The target is a bacterial antibiotic biosynthesis monooxygenase.

Target sequence: MPGVTYFVRMIAREGKAEEVHETLLTNPAIAGEEPGRIVFALHRSKDDPNEFWIYETWESEELVGAHESSAAFLEYREMLRPLVEGESVIWGNTVPFAVKGYDAP

Starting minibinder sequence: GAIEEFAEIVQEILDLLDEDIDDMWYWIRQDVMALLYIVRQAEEVDEETRAEIAEMLEDIFEALKQGTPDKDDVRSTMRRIARIVDRLQ

Here is the predicted structure of the unmutated complex.
């Protein structure tokens, strides 16, 4: 049973949008298999080339904690943090009951 | 080890609170989740201490989920956790 959903908005610092794009692809939740990941979807805004959105759903908070404490995640975060300026997590407090869409590679 | 890694993440949260940047709660949320995972796996720490630390972290996490974190309360709680962790080292 899905336990946690995040909608994340982040803004690339001026001149960093392509580097953010490439760095997001290294997140272990998209780059490979990750225990507990149900959905990890990356989007870029059509209106603002610096604006990125992440939609993610995980089986449990425990598995999110495992992901976010892993060496691969911490390396990814260290690369990402200086490239973005503030934005926000929007907590869905929801459970998915159906998903249909793009097949993962 | 795990206790040293835990202590480093506690310090990162305190540093983020001091920087007071607009997106600090996004980064702090990640650190709190990591700390909860680590403390729950820390079999070298007695059960009562693990439960005490986990309860404090869970309170912070709940405030984050509700969108109501109080910066001073979070800092005070993290400093209390840091003192407990220092005694474990």
């Amino acid at each position: 049973m899905p336990g946690v959903t995040y909608f994340v908005r982040m803004i690339a610092r001026e001149g960093k949008a392509e580097e953010v794009h490439e760095t997001l692809l290294t997140n272990p939740a998209i780059a490979g298999e990750e225990p507990g990941r149900i959905v990890f979807a990356l989007h870029r805004s059509k209106d603002d080339p610096n604006e990125f959105w992440i939609y993610e759903t995980w089986e449990s908070e425990e598995l999110v904690g495992a992901h976010e404490s892993s060496a691969a995640f911490l390396e990814y975060r260290e690369m990402l943090r200086p490239l973005v300026e503030g934005e926000s997590v929007i907590w869905g407090n929801t459970v998915p009951f159906a998903v249909k869409g793009y097949d993962a590679p | 080890g795990a206790i040293e890694e835990f202590a480093e993440i506690v310090q990162e949260i305190l540093d983020l609170l001091d920087e007071d940047i607009d997106d600090m709660w996004y980064w702090i949320r990640q650190d709190v989740m990591a700390l909860l995972y680590i403390v729950r796996q820390a079999e070298e720490v007695d059960e009562e201490t693990r439960a005490e630390i986990a309860e404090m972290l869970e309170d912070i996490f709940e405030a984050l989920k509700q969108g109501t974190p109080d910066k001073d309360d979070v800092r005070s709680t993290m400093r209390r956790i840091a003192r407990i962790v220092d005694r474990l080292q």

All structures and effects described here are model predictions, and none has been tested experimentally.

## Variant 1: F61Y

The F61Y variant is predicted to engage the target more strongly than the parent sequence, here the starting design. In binder helix 3, Phe61 packs against target Glu61 and Trp91. Tyrosine keeps this packing and adds a hydrogen bond to target Tyr6, which also gains one from binder Arg29. These bonds probably outweigh the loss of the salt bridge between binder Lys65 and target Glu61. The mutation is carried forward.

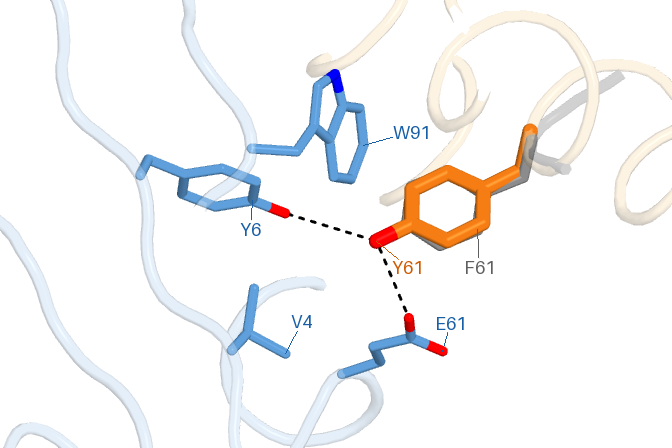
F61Y (old side chain gray, new orange) near target Val4, Tyr6, Glu61 and Trp91 (blue). Dashes in these pictures mark polar contacts in a single prediction; a bond that most other predictions lack is treated as absent in the text.

## Variant 2: Y26D and L64M

With Y26D and L64M, predicted binding goes up. In binder helix 2, Tyr26 lies against target Val8, Met10, Glu87 and Val89. The smaller Asp26 gives up Met10 but contacts Ser88, and binder residues 23 and 26 both form backbone hydrogen bonds with target Glu87. A closer main-chain fit may offset the like charges of Asp26 and Glu87 and the lost salt bridge from binder Glu19 to target Arg81. In helix 3, Met64 packs on target Trp91 as leucine does. Neither mutation can be credited alone, and both are retained.

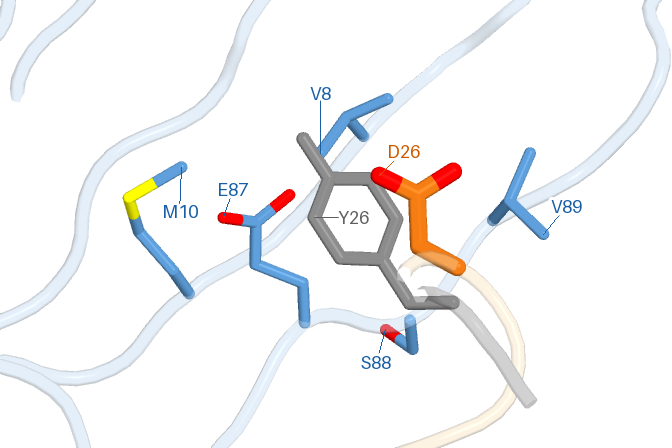
Y26D with target Val8, Met10, Glu87, Ser88 and Val89.

## Variant 3: W27D and M33N

Once W27D and M33N are introduced into helix 2, the modelled interaction weakens sharply. Binder Trp27 covers target Arg81, Gly86 and Glu87 and hydrogen-bonds to Glu87. Aspartate forms a salt bridge with Arg81 but loses the packing and brings negative charge near Glu87. Binder Met33 rests on target Glu61, Val64 and Gly65, which asparagine only grazes. Lost nonpolar contact at either site could be responsible, and both mutations are discarded.

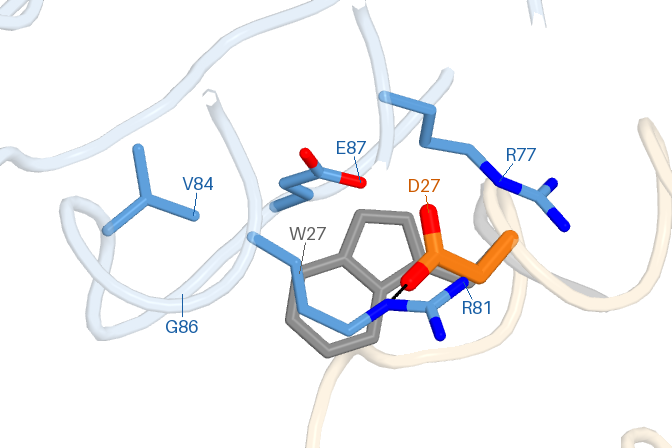
W27D with target Arg77, Arg81, Val84, Gly86 and Glu87.

## Variant 4: R29K

R29K is classified as strongly affinity-reducing in the model. In binder helix 2, Arg29 packs against target Tyr6, Val89 and Trp91, hydrogen-bonds to Tyr6 and pairs with Glu68. Lysine keeps the salt bridge and the Trp91 contact but loses Tyr6 and Val89. Positive charge thus seems insufficient without arginine's flat, hydrogen-bonding guanidinium group. Arg29 stays.

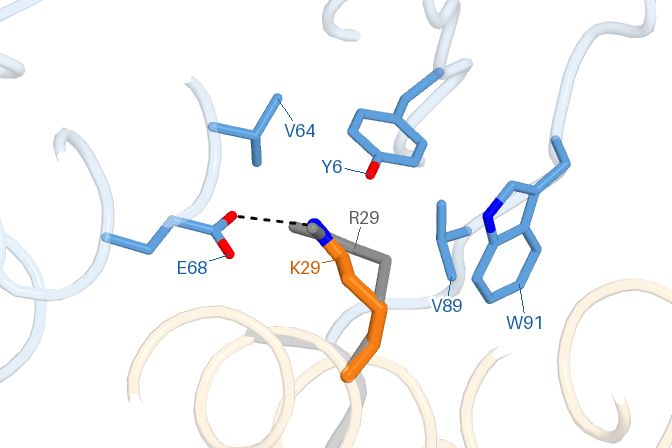
R29K with target Tyr6, Val64, Glu68, Val89 and Trp91.

## Variant 5: I3V and M24K

The expected effect of I3V with M24K is to improve binding over the parent sequence. Binder position 3, in helix 1, has no persistent target contact with either side chain. In the binder loop before helix 2, Met24 brushes target Glu87, and Lys24 brushes Glu85, Gly86 and Glu87. A positive charge may suit this acidic loop, but such faint contacts do not establish a cause. Both mutations are carried forward.

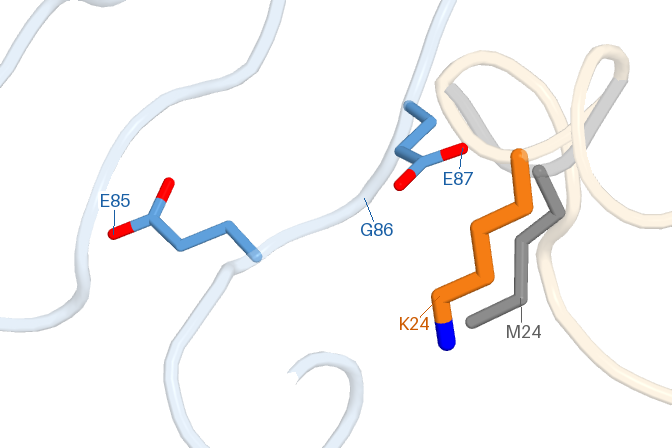
M24K with target Glu85, Gly86 and Glu87.

## Variant 6: W27Q

Compared with the parent sequence, W27Q is predicted to bind far worse. Glutamine loses the packing of binder Trp27 on target Arg81, Gly86 and Glu87, leaving a backbone hydrogen bond to Arg77. Binder Asp26 also loses its main-chain bond to target Glu87. This single, uncharged replacement suggests that the broad indole ring itself matters. The mutation is dropped.

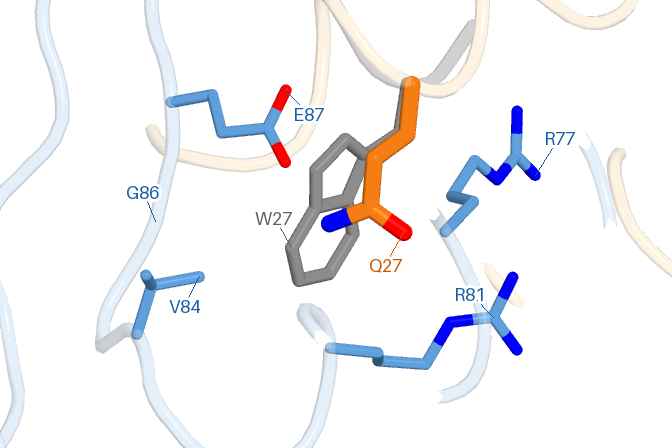
W27Q with target Arg77, Arg81, Val84, Gly86 and Glu87.

## Variant 7: W27H and A34I

The variant carrying W27H and A34I is predicted to engage the target much less strongly than the parent sequence. Binder His27 hydrogen-bonds to target Arg77 and packs on Arg77 and Arg81, but lacks tryptophan's contacts with Gly86 and Glu87. Further along helix 2, Ala34 sits against target Ser69, whereas Ile34 meets Glu68. Hydrogen bonds from binder Arg29 to target Tyr6 and from binder Tyr61 to target Trp91 disappear. The smaller ring, the bulkier residue 34 or both may shift the binder. Neither is kept.

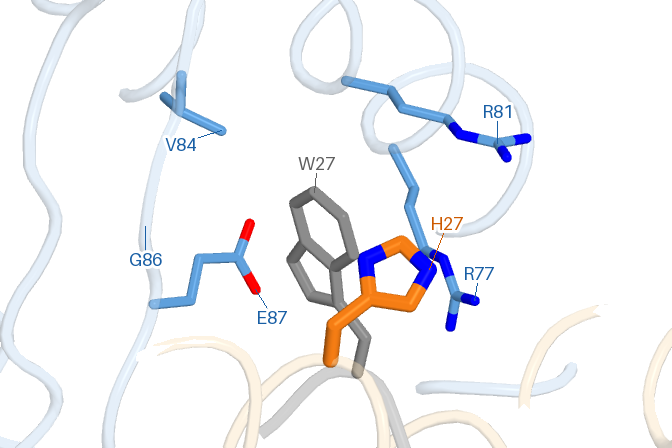
W27H with target Arg77, Arg81, Val84, Gly86 and Glu87.

## Variant 8: D31P

For D31P, predicted binding goes down. Binder Asp31 forms a salt bridge with target Arg77, which proline hardly reaches. Proline also lacks the amide hydrogen needed within helix 2, so lost charge and local distortion may both contribute. The parent sequence is unchanged.

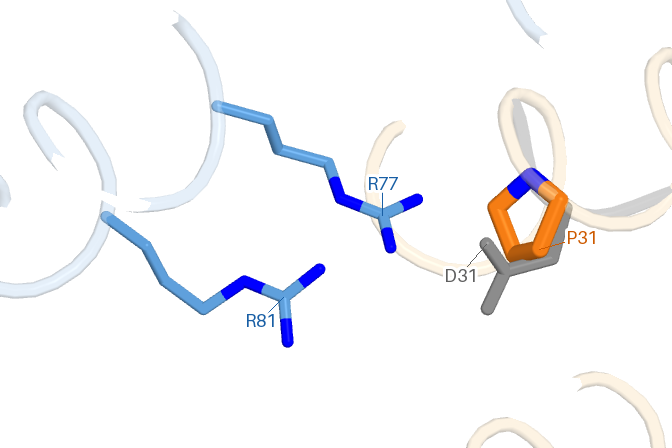
D31P with target Arg77 and Arg81.

## Variant 9: Y37K and M64S

Once Y37K and M64S are introduced, the computed interaction becomes much weaker. In binder helix 2, Tyr37 lies across target Glu62, Gly65 and Ala66, a helical surface whose small residues leave room for a ring. Lysine exchanges this packing for a hydrogen bond to target Ser69. Binder Ser64 loses methionine's contact with target Trp91. Either loss of packing could explain the decline, and neither mutation is retained.

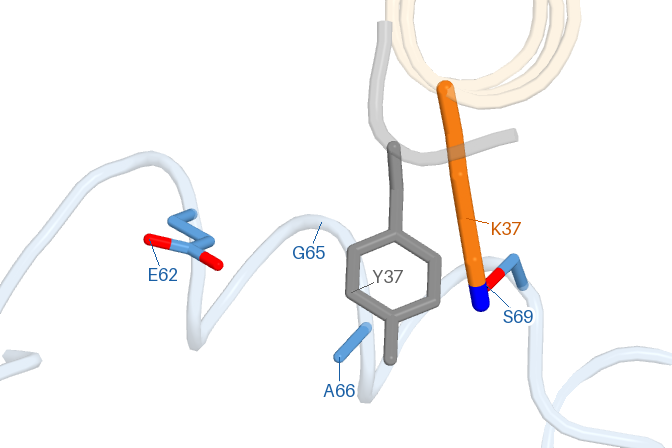
Y37K with target Glu62, Gly65, Ala66 and Ser69.

## Variant 10: I38V

The model classifies I38V as affinity-enhancing. In binder helix 2, Ile38 packs against target Ser69, while the shorter valine makes only glancing contact. No new interaction appears, so the contacts do not explain the gain. Val38 joins the parent sequence.

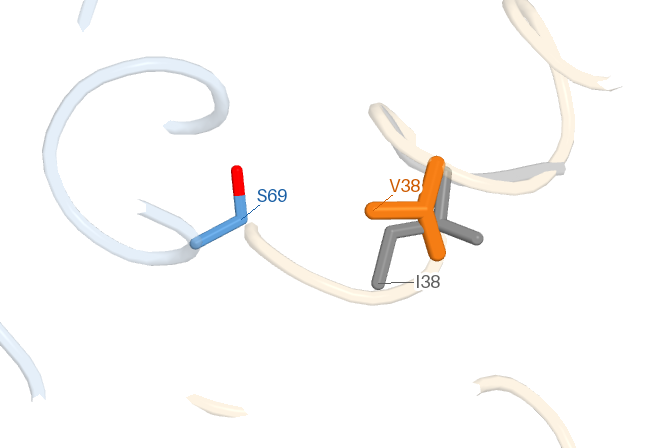
I38V with target Ser69.

## Variant 11: A34D

The predicted effect of A34D is to reduce binding greatly. Binder Ala34 fits against target Ser69, but with aspartate the model finds no reliable binding arrangement, so new contacts cannot be assigned. The site may have little room for a larger side chain, and nearby target Glu68 may repel an acidic one. Ala34 stays.

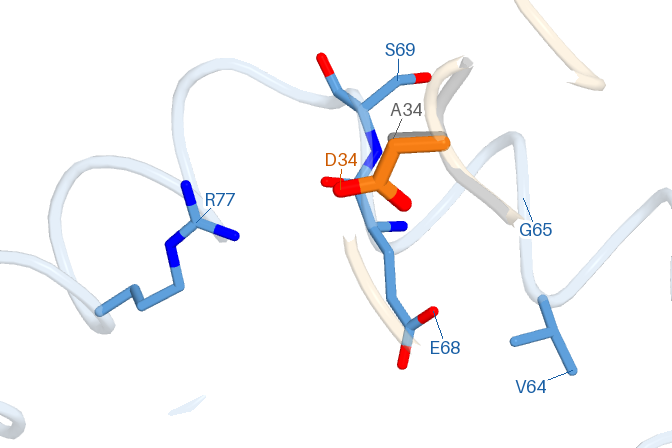
A34D, overlaid on the parent's pose, with target Val64, Gly65, Glu68, Ser69 and Arg77.

## Variant 12: D26K

Relative to the parent sequence, D26K is far worse in predicted binding. Although lysine removes the like-charge pairing with target Glu87, it keeps only the packing on Val8 and Glu87 and loses Ser88 and Val89. Binder residues 23 and 26 both lose their backbone hydrogen bonds to target Glu87. These bonds are also absent with tyrosine, suggesting that a short side chain lets the main chains meet. Asp26 is retained.

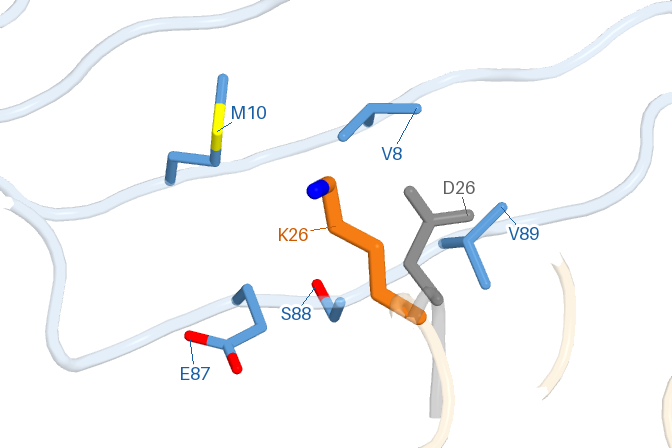
D26K with target Val8, Met10, Glu87, Ser88 and Val89.

## Variant 13: W27D and D31S

The W27D and D31S variant is expected to engage the target far less strongly than the parent sequence. Binder Asp27 forms salt bridges with target Arg77 and Arg81, but lacks tryptophan's packing and lies near the like-charged Glu87. Binder Ser31 replaces a salt bridge to target Arg77 with a hydrogen bond. The effects cannot be separated, although the result fits a need for the indole that ion pairs do not meet. Both mutations are discarded.

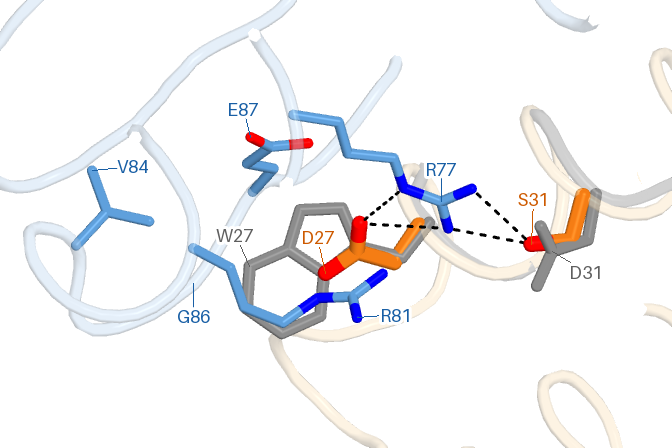
W27D and D31S with target Arg77, Arg81, Val84, Gly86 and Glu87.

## Variant 14: L16A and Y61H

With L16A and Y61H, computed binding goes down. In binder helix 1, Leu16 only skims target Arg81, and alanine makes no lasting contact. Binder His61 keeps the packing on target Glu61 and Trp91 but loses tyrosine's hydrogen bonds to these residues and to Tyr6. This agrees with the advantage of tyrosine over phenylalanine, though L16A may contribute. Neither mutation is kept.

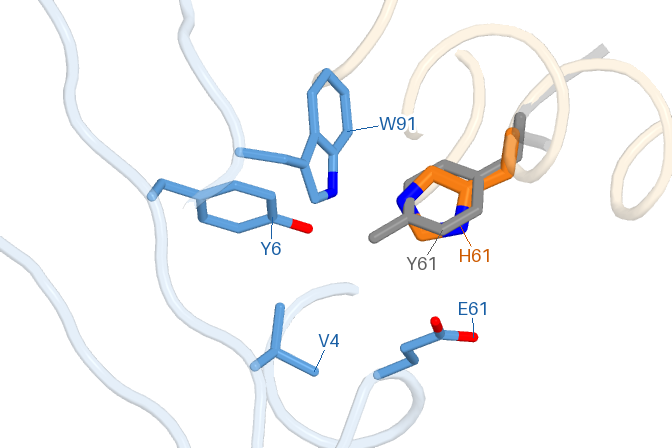
Y61H with target Val4, Tyr6, Glu61 and Trp91.

## Variant 15: I21V and D31G

Once I21V and D31G are introduced, the modelled interaction weakens. Binder loop position 21 has no stable target contact before or after. Binder Gly31 loses the salt bridge to target Arg77, and binder Glu12 loses its bridge to target Arg81. As with proline, removing the charge at position 31 is a plausible cause, although glycine may also loosen the helix and I21V is not tested alone. Both are dropped.

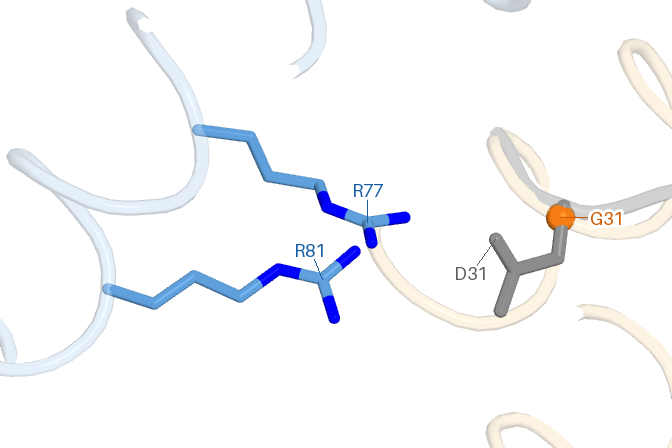
D31G with target Arg77 and Arg81.

## Variant 16: D23H

D23H is classified as roughly affinity-neutral in the model. At this binder loop position, aspartate and histidine make the same backbone hydrogen bond to target Glu87, which probably explains the tolerance. The parent sequence keeps Asp23.

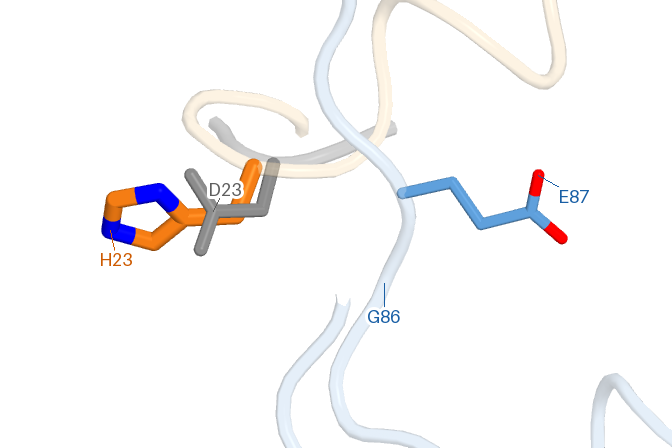
D23H with target Gly86 and Glu87.

## Variant 17: Q30Y

The expected effect of Q30Y is a large reduction in binding. In binder helix 2, Gln30 packs against target Glu68 and Phe73 and hydrogen-bonds to Glu87. With tyrosine, no dependable complex is predicted. A rigid ring may not fit where the slender, flexible glutamine does. The mutation is discarded.

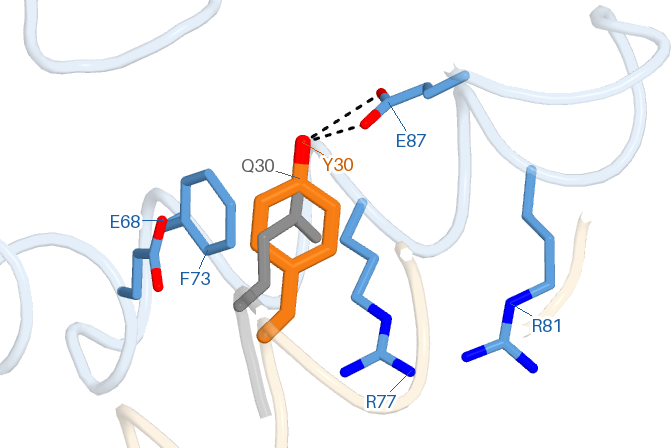
Q30Y with target Glu68, Phe73, Arg77, Arg81 and Glu87.

## Final design and target preferences

The best design is variant 10, which carries I3V, M24K, Y26D, I38V, F61Y and L64M. Its interface is modelled with confidence, and its predicted binding is far better than that of the starting design.

Final sequence: GAVEEFAEIVQEILDLLDEDIDDKWDWIRQDVMALLYVVRQAEEVDEETRAEIAEMLEDIYEAMKQGTPDKDDVRSTMRRIARIVDRLQ

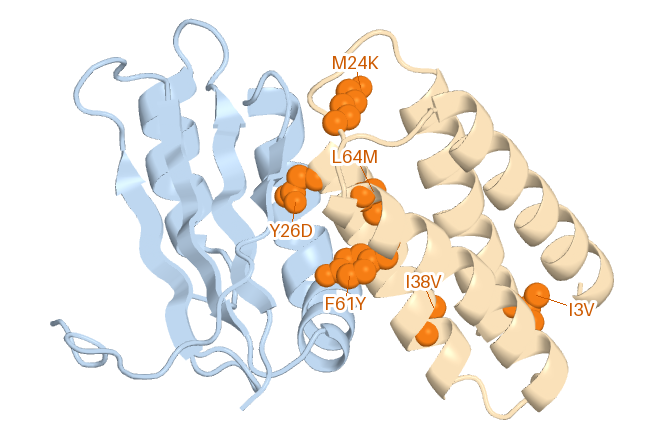
The final complex, with the target pale blue, the binder pale orange and side chains that differ from the start as orange spheres.

The predictions favor an interface carried by binder helix 2. They call for a short residue such as Asp26 that allows backbone pairing with target Glu87, the broad ring of Trp27 over target Arg81, Gly86 and Glu87, and Arg29 reaching target Tyr6, Glu68 and Trp91. They also favor flexible, polar Gln30, acidic Asp31 opposite target Arg77, and small Ala34 against target Ser69. In binder helix 3, Tyr61 combines packing with hydrogen bonds around target Tyr6, Glu61 and Trp91. Packing by binder Met33, Tyr37 and Met64 appears useful, although these change only in paired mutations. Valine is preferred to isoleucine at binder position 38, and position 23 tolerates histidine.

The predictions argue against shrinking Trp27, placing lysine at binder position 26 or 29, removing the charge at 31, and introducing tyrosine at 30 or aspartate at 34. Trading broad packing for a new salt bridge or hydrogen bond is disfavored in the variants that do so at positions 27 and 37.